# Shaping a minibinder against a cyanobacterial nucleotidyltransferase domain

A tryptophan on a target helix is the landmark of this binding site, with leucines beside it and aspartates on nearby strands. The target is a nucleotidyltransferase domain-containing protein from Cyanophyceae.

Target sequence: MTSSLPLVDLSSRLPQVRLLVLFGSRAKGTATEGSDWDLGVGLSDPDLDGWSLLALAVPLAEVLGIQSEQIDLVNLDRCSPLLGFAMATEGMPLYEEIPGLFHCFQVKAAKVYADTAKLRQAQEQYIARMLKQLKQ

The starting binder, a helical protein of 89 residues: MSMKKVMRIAEKLRKAESKEEVYEIAREGFVETAAEVRKEGNPEKERIIELAALVFEEIGEEGKNPEVSLEEWKRLFVDFFIMLKDLLR

Modelled complex:
């Protein structure tokens, strides 16, 4: 279903998009017809504001042949470490402006996830301590 | 929270003509999202809502500054809701 990109030239129609990654239920094969199209986008301007990100849904839907109302977009350069790691491990690249962009994202996402592991552990320990105090 | 809900909030914000309208739209959107998270009962997402409320309050205070334009305030809220949907995934 989503194993091939139907796009002939995404770079001419959407030059601001360098990397497009399908993730979520459709990438995992658990989607229903009503499921969202979860798409991670790598942008030429990684600091694109929210209005501009939302505005990508319509032209992207047109190019992909899907309904814009079903698209959920994530900026690959501004996502949480956990979400980035999920996209890196479960995602399927639909478009790369240059071969290897998805691989670069995977390496970065894995490093960010590893670098934040100690903070996540400290948060768990803090929460456990607070719950123990409440039980007293 | 879905991108569809973010798009709906953003559309209302785009049409708003005063800071009062902007804040009311954003507040209603956040309160609805918090209620959905509470109904779900996921403690991790409830913690995310607690932290997001602090950011929401900070954005709210920014609008009291007359140097923050109506359009800049709208942009801050749109960015906030996009961040929130990604965190609540």
């Amino acid at each position: 279903m989503t194993s091939s990109l139907p796009l002939v030239d995404l770079s001419s129609r959407l030059p601001q998009v360098r990397l497009l990654v399908l993730f979520g239920s459709r990438a995992k094969g658990t989607a229903t017809e009503g499921s969202d199209w979860d798409l991670g986008v790598g942008l030429s301007d990684p600091d694109l504001d929210g209005w501009s990100l939302l505005a990508l849904a319509v032209p992207l839907a047109e190019v992909l042949g899907i309904q814009s109302e079903q698209i959920d977009l994530v900026n690959l350069d501004r996502c949480s470490p956990l979400l980035g790691f999920a996209m890196a491990t479960e995602g399927m690249p639909l478009y790369e402006e240059i071969p290897g962009l998805f691989h670069c994202f995977q390496v970065k996402a894995a490093k960010v996830y590893a670098d934040t592991a100690k903070l996540r552990q400290a948060q768990e320990q803090y929460i456990a301590r607070m719950l123990k105090q409440l039980k007293q | 929270m879905s991108m569809k809900k973010v798009m709906r909030i953003a559309e209302k914000l785009r049409k708003a003509e005063s800071k009062e309208e902007v804040y009311e739209i954003a507040r209603e959107g956040f309160v609805e999202t918090a209620a959905e998270v509470r109904k779900e009962g996921n403690p991790e997402k409830e913690r995310i809502i607690e932290l997001a409320a602090l950011v929401f309050e900070e954005i709210g205070e920014e609008g009291k500054n007359p140097e923050v334009s109506l359009e800049e305030w709208k942009r801050l809220f749109v960015d906030f809701f996009i961040m929130l949907k990604d965190l609540l995934r």

All structures and outcomes here are computed, and none has been checked by experiment.

Binder helices 1 and 4 meet around target W51 and L54, while binder K85 and R89 pair with target D72. Each design is made from the best one so far, called the reference, and compared with it. Edits always name binder residues, and since they come in groups, explanations are inferences.

## 1. M3F, I82V and D86E

In helix 1, M3 rests against target L54, D72 and L73. In helix 4, I82 covers target G50, L53 and L54, while D86 meets target V74 and L83, close to the like charge of D72.

This variant is predicted to engage the target less strongly than the reference. F3 adds target A57 and I71, V82 only grazes its patch, and E86 lies against target C79 and L83. The ring's wider reach may not make up for packing lost elsewhere.

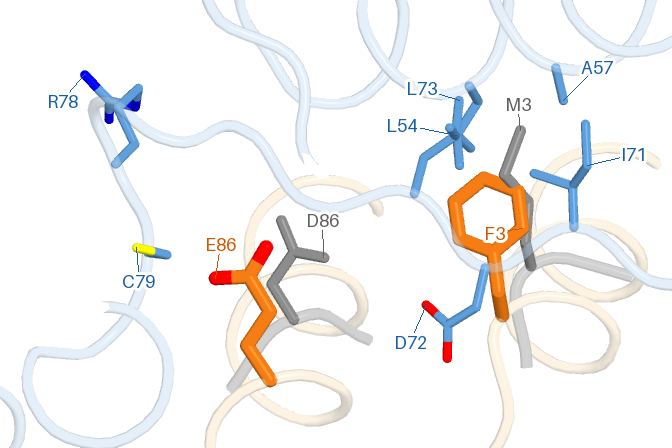
M3F and D86E near target L54, A57, I71, D72 and C79, with old side chains gray, new ones orange and target residues blue. Only one of the repeated predictions is pictured each time, with dashes for its possible hydrogen bonds; the discussion ignores those that don't recur across predictions.

## 2. M3G and L87Y

M3 again starts on target L54, D72 and L73, and L87 in helix 4 brushes target S80.

The edits likely make a looser binder than the reference, as modelled. Y87 settles against target S80, but G3 keeps only a trace of contact with target D72. Losing the methionine's nonpolar packing probably outweighs what the tyrosine adds.

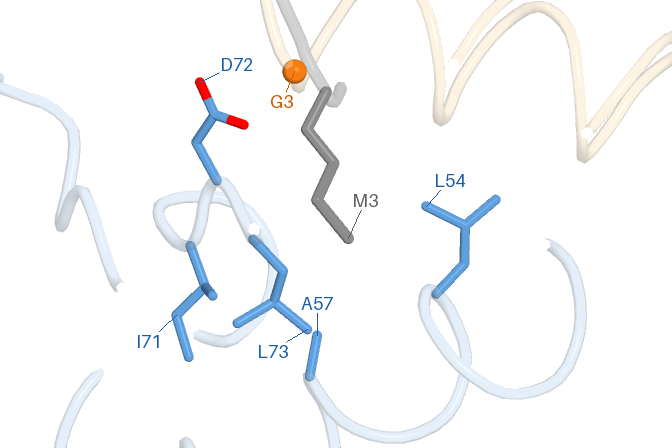
M3G beside target L54, D72 and L73.

## 3. M3V, D79K and I82Q

M3 and I82 share target L54, and D79 in helix 4 hydrogen-bonds to the backbone of target G50.

What these edits do is sharply reduce predicted binding. No reliable bound arrangement emerges, so there are no new contacts to read. Lysine cannot accept a hydrogen bond as aspartate does, and glutamine brings a polar group to a leucine patch; either could contribute.

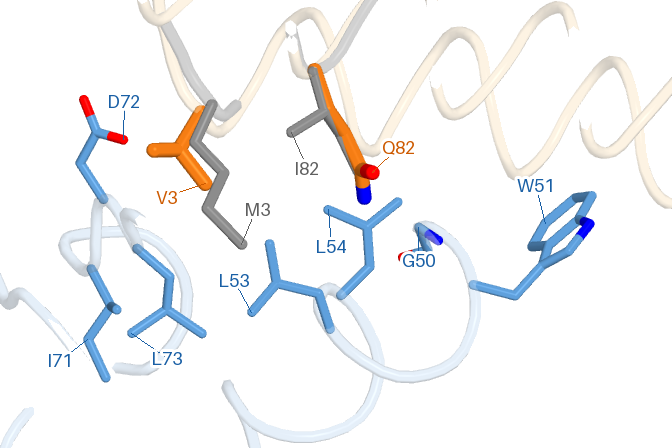
M3V and I82Q overlaid on the reference pose, near target G50, L53, L54 and L73.

## 4. M7R, I25V and I82V

M7 in helix 1 leans on target L54, I25 in helix 2 has no lasting target contact, and I82 covers target G50, L53 and L54.

The prediction for this trio: likely a better binder, and it becomes the reference. R7 hydrogen-bonds to the backbone of target S68 and I71, V82 skims target G50 and L53, and the pose shifts, with binder L51 now meeting target I127. Arginine's long reach to backbone carbonyls is a plausible source of the gain, though it is not tested alone.

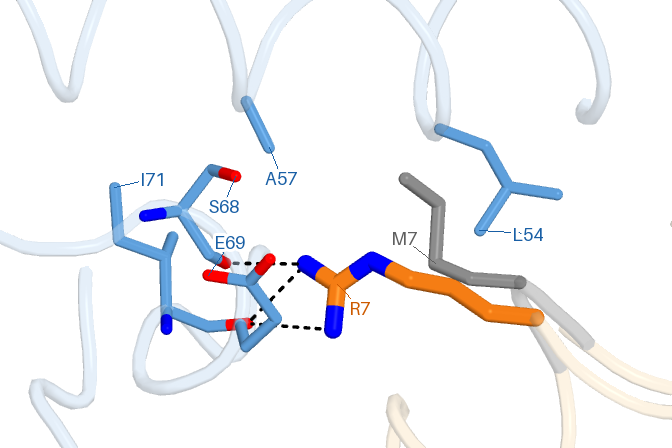
M7R among target L54, S68, E69 and I71.

## 5. S2H, V82M and D86F

S2, in the opening loop, grazes target D72. V82 skims target G50 and L53, and D86 sits on target V74 and L83.

In terms of predicted binding, this is a long step backward from the reference. The binder cannot be placed with confidence. All three side chains grow, so crowding is a possible cause.

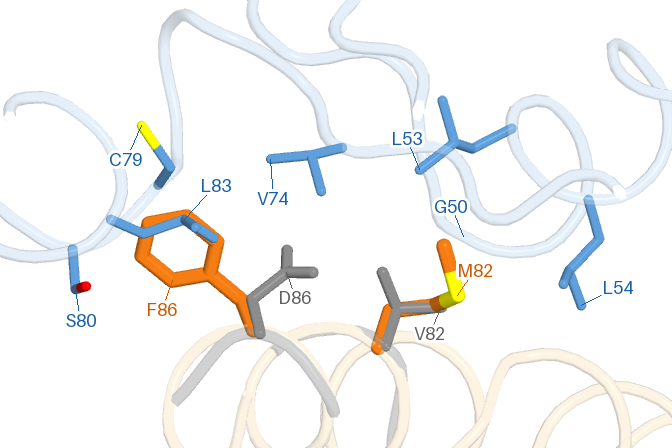
D86F and V82M overlaid on the reference pose, near target G50, L53, V74 and L83.

## 6. M3Q and D86Y

M3 contacts target L54, D72 and L73, while D86 contacts target V74 and L83.

This variant is expected to engage the target far less strongly than the reference. Its bound position is uncertain. Glutamine is about as long as methionine but may be too polar for the leucines, and tyrosine may fit poorly where aspartate sat.

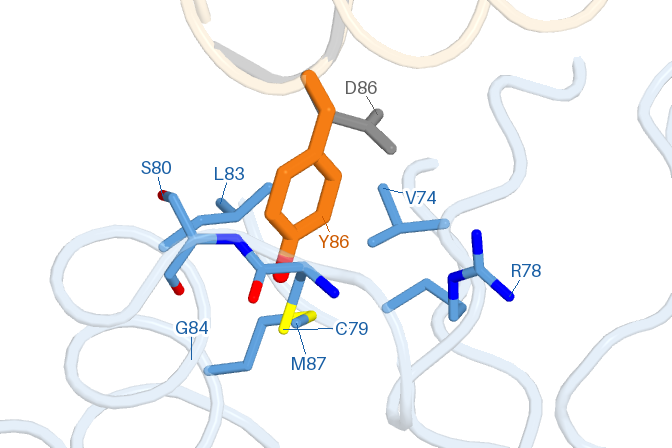
D86Y overlaid on the reference pose, near target V74, C79, S80 and L83.

## 7. R7K and D86G

R7 bonds to the backbone of target S68 and I71, and D86 rests on target V74 and L83.

The pair likely makes a much looser binder, by prediction. K7 loses those bonds and just brushes target L54, A57 and S68, while G86 hardly reaches target S80 and L83. Positive charge alone seems unable to replace arginine's branched hydrogen-bonding group, and glycine may also weaken helix 4.

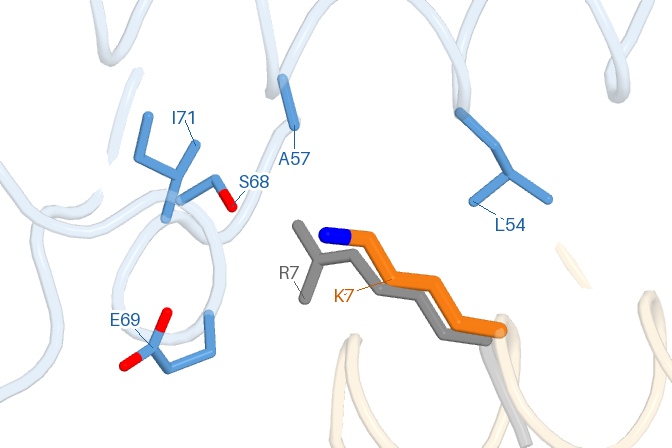
R7K beside target L54, A57, S68 and I71.

## 8. K5R and L54E

Neither binder K5, in helix 1, nor binder L54, in helix 3, touches the target consistently.

What these edits do is boost predicted binding, and both pass into the reference. The new residues make no steady contact either, but binder E44 gains a salt bridge with target R120. The effect appears indirect, perhaps through how helix 3 sits.

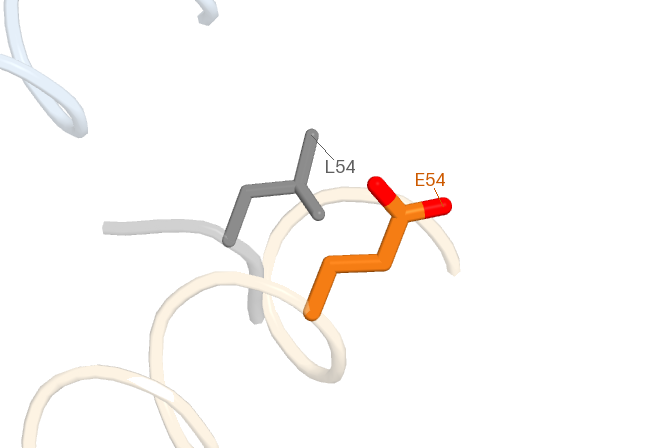
Binder edit L54E, with no target residue close enough to draw.

## 9. K4E, E58D and K74F

K4 in helix 1 grazes target E69, and K74 in helix 4 grazes target W51. E58 in helix 3 lies against target K135 and forms a salt bridge with it.

The computed verdict: likely a far poorer binder than the reference. E4 and F74 keep the same faint contacts, while D58 only brushes target L131. The pose shifts, the E44 bridge breaks, and binder R75 and K85 lose packing on target D49 and D72, respectively. Aspartate may be too short to reach the target lysine.

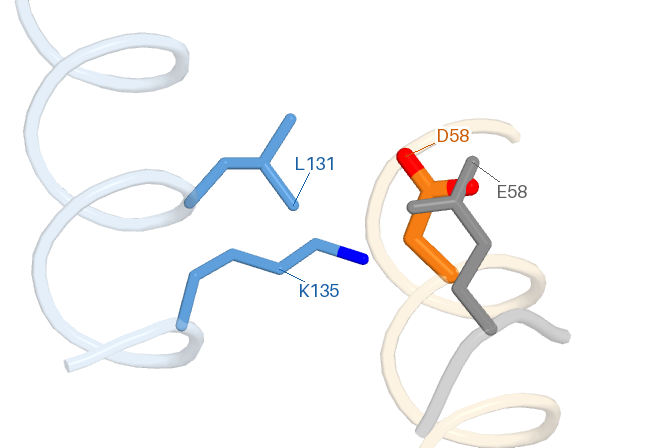
E58D near target L131 and K135.

## 10. E44A, R75K and V78H

E44 in helix 3 pairs with target R120. In helix 4, R75 lies on target D49 and W51, and V78 on target G50 and W51.

For modelled binding, this is a major setback from the reference. No dependable pose results. Alanine cannot form the salt bridge, and the other edits may disturb the fit around the tryptophan.

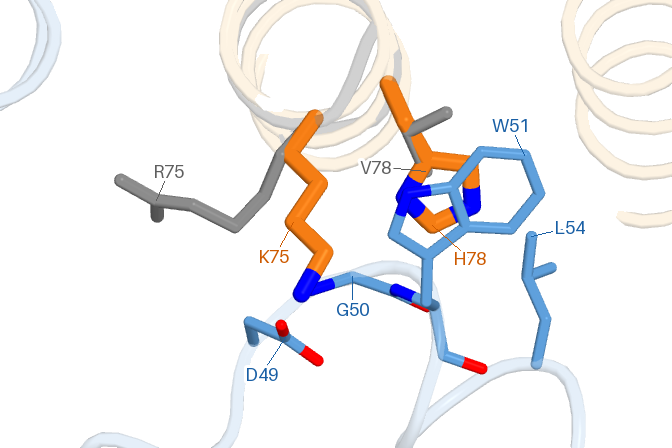
R75K and V78H overlaid on the reference pose, near target D49, G50 and W51.

## 11. E58W, D79V and R89E

E58 pairs with target K135, and D79 bonds to the backbone of target G50. The terminal R89 rests on target F23 and L83 and bridges to target D38 and D72.

This variant is predicted to hold the target far more weakly than the reference does. It finds no convincing placement. Each edit removes a polar partnership, and R89E would put a negative charge beside the target's aspartates, where repulsion is likely.

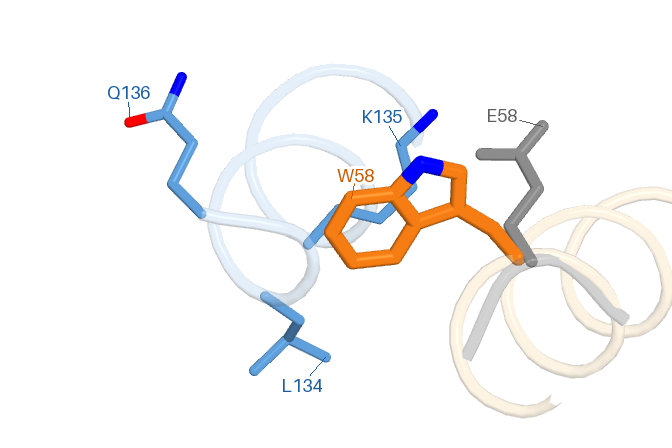
E58W overlaid on the reference pose, near target L134, K135 and Q136.

## 12. K74R and D86W

K74 lightly touches target W51, and D86 sits against target V74 and L83.

In the model, these edits likely leave the binder much looser than the reference. R74 remains marginal. W86 reaches target L53, V74 and N75 and bonds to the backbone of target L73, while binder V82 and L87 gain packing. However, binder K85 loses its own bond to that backbone and its packing on target D72. The tryptophan may be displacing a more valuable neighbor.

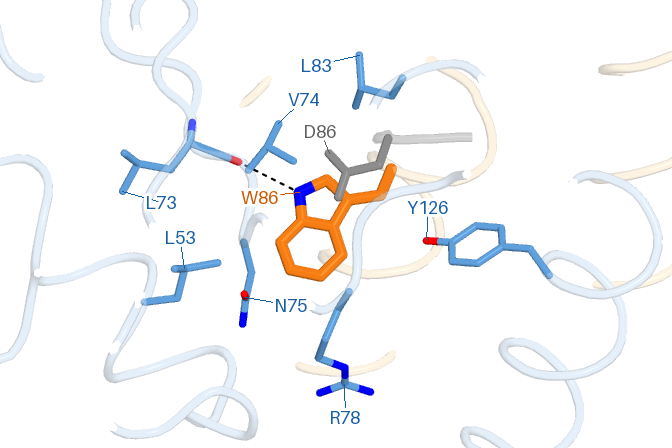
D86W among target L53, L73, V74 and N75.

## 13. V6I and V82T

V6 in helix 1 presses on target L54, and V82 skims target G50 and L53.

What this pair does is greatly reduce computed binding. I6 and T82 both meet target L54, while binder M3 loses target L73 and binder R75 loses target D49. Extra bulk or a hydroxyl may unsettle this nonpolar patch, though the contacts hardly explain so large a drop.

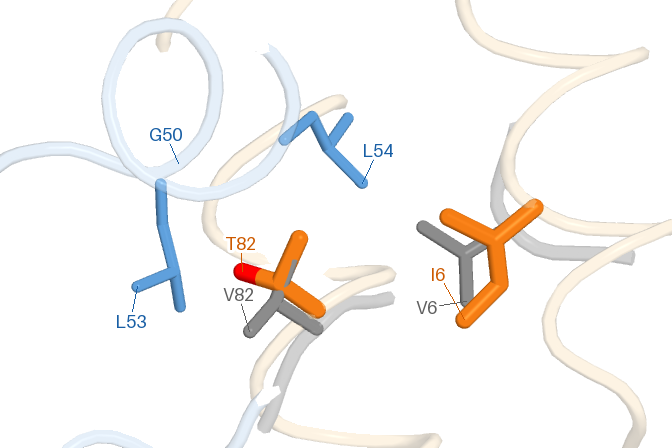
V82T and V6I beside target G50, L53 and L54.

## 14. R14I and K85Y

R14 in helix 1 lies against target W51. K85 in helix 4 forms a salt bridge with target D72 and bonds to the backbone of target L73.

The prediction here: likely a much poorer binder than the reference. The complex is too uncertain to assign contacts. Tyrosine lacks the charge to pair with aspartate, and isoleucine may fall short of the tryptophan.

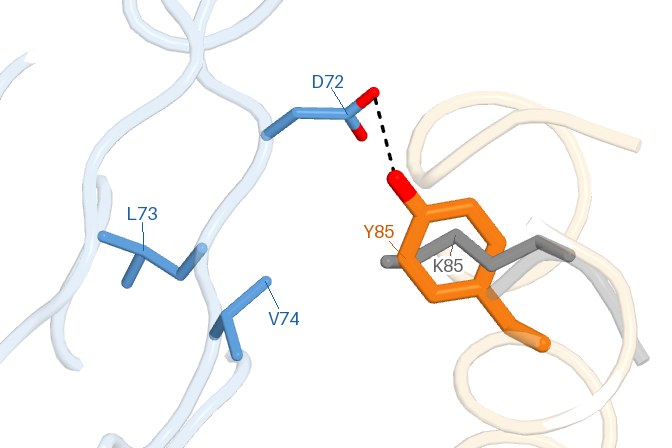
K85Y near target D72, L73 and V74.

## 15. L51A and W73L

Binder L51 in helix 3 rests on target I127, while binder W73 in helix 4 has no stable target contact.

In terms of predicted binding, this is an improvement, and it becomes the reference. A51 only grazes target L131, binder L73 still lacks a steady contact, and binder R75 leaves target D49. The contacts do not explain the gain; smaller side chains may let the helices settle more comfortably.

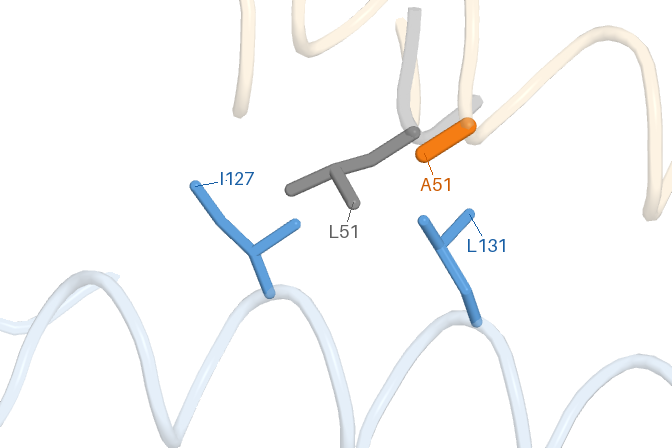
L51A near target I127 and L131.

## 16. S2F, A51V and K74M

All three binder residues make glancing contacts: S2 with target D36 and D72, A51 with target L131, and K74 with target W51.

This variant is computed to engage the target far less strongly than the reference. F2 has no steady partner, M74 stays marginal, and V51 meets target I127. Binder R75, D79 and M83 gain packing, but M3 loses a backbone hydrogen bond that the reference makes to target D72. The seating of the binder's N-terminal end may matter more than the added packing.

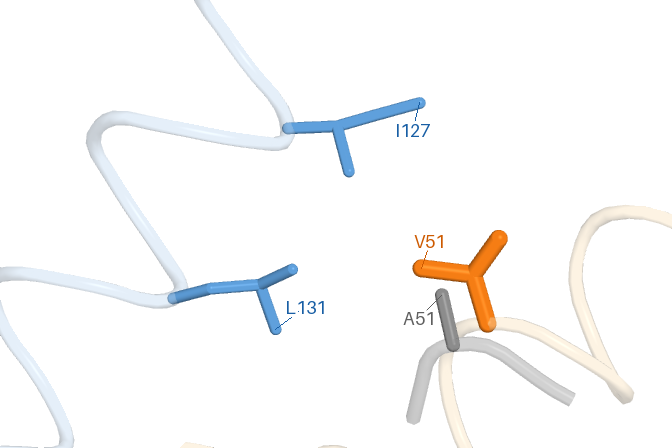
A51V near target I127 and L131.

## 17. E58V and D86S

E58 forms its salt bridge with target K135, and D86 rests on target V74.

The edits likely make a far looser binder than the reference, as predicted. V58 loses steady contact, S86 merely brushes target R78, C79 and S80, and M3's backbone bond to target D72 disappears. Lost charge pairing and lost packing could both contribute.

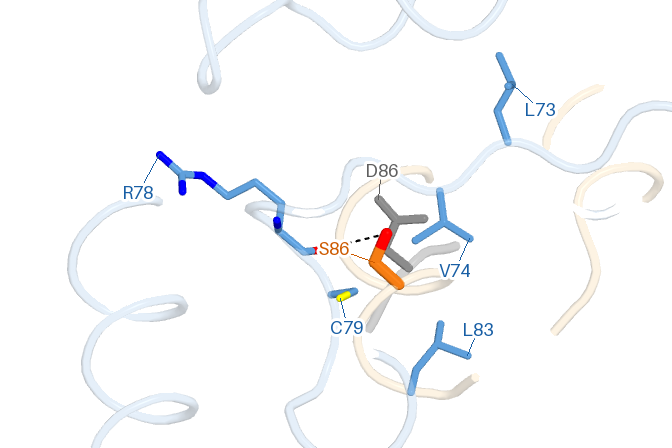
D86S among target V74, R78, C79 and L83.

## What this target wants from a binder

The best overall is design 15, which carries K5R, M7R, I25V, L51A, L54E, W73L and I82V. It is predicted to bind far better than the start, with a confidently modelled interface.

Final sequence: MSMKRVRRIAEKLRKAESKEEVYEVAREGFVETAAEVRKEGNPEKERIIEAAAEVFEEIGEEGKNPEVSLEELKRLFVDFFVMLKDLLR

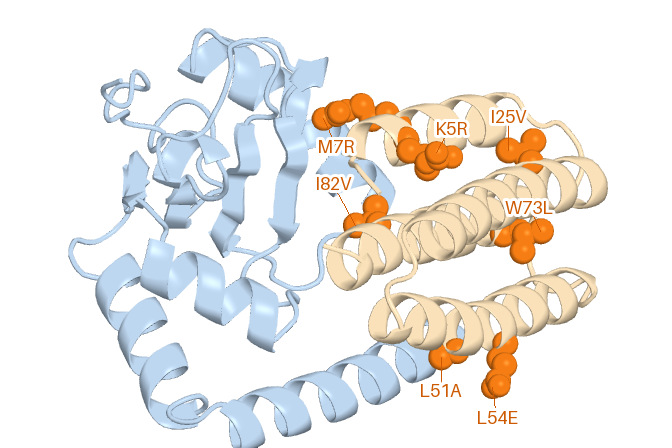
The final complex, with the target pale blue, the binder pale orange and side chains that differ from the start as orange spheres.

The predictions favor close packing around target W51 and L54. Binder A10, R14, R75 and V78 surround the tryptophan with small nonpolar groups and long arginine side chains, while M3 and V6 cover the leucine. Flexible, nonpolar methionine appears to suit position 3. Valine is tolerated at 82, whereas designs with glutamine, methionine or threonine there fare far worse.

Around this patch, they favor specific polar partners: arginine at binder position 7 for the backbone of target S68 and I71, aspartate at 79 for that of target G50, lysine at 85 for target D72, and arginine at 89 for target D38 and D72. Along the target helix from Y126 to K135, binder I48, V55, M83 and L87 supply nonpolar packing, and glutamate at 58 reaches the lysine.

The predictions argue against removing these charge pairs or adding bulk simply to gain contacts. Every design that replaces binder M3, E58 or D86 falls behind, even though D86 starts near a like charge. Because no edit is tested alone, these preferences rest on combinations, and some gains come from positions with little or no direct contact with the target.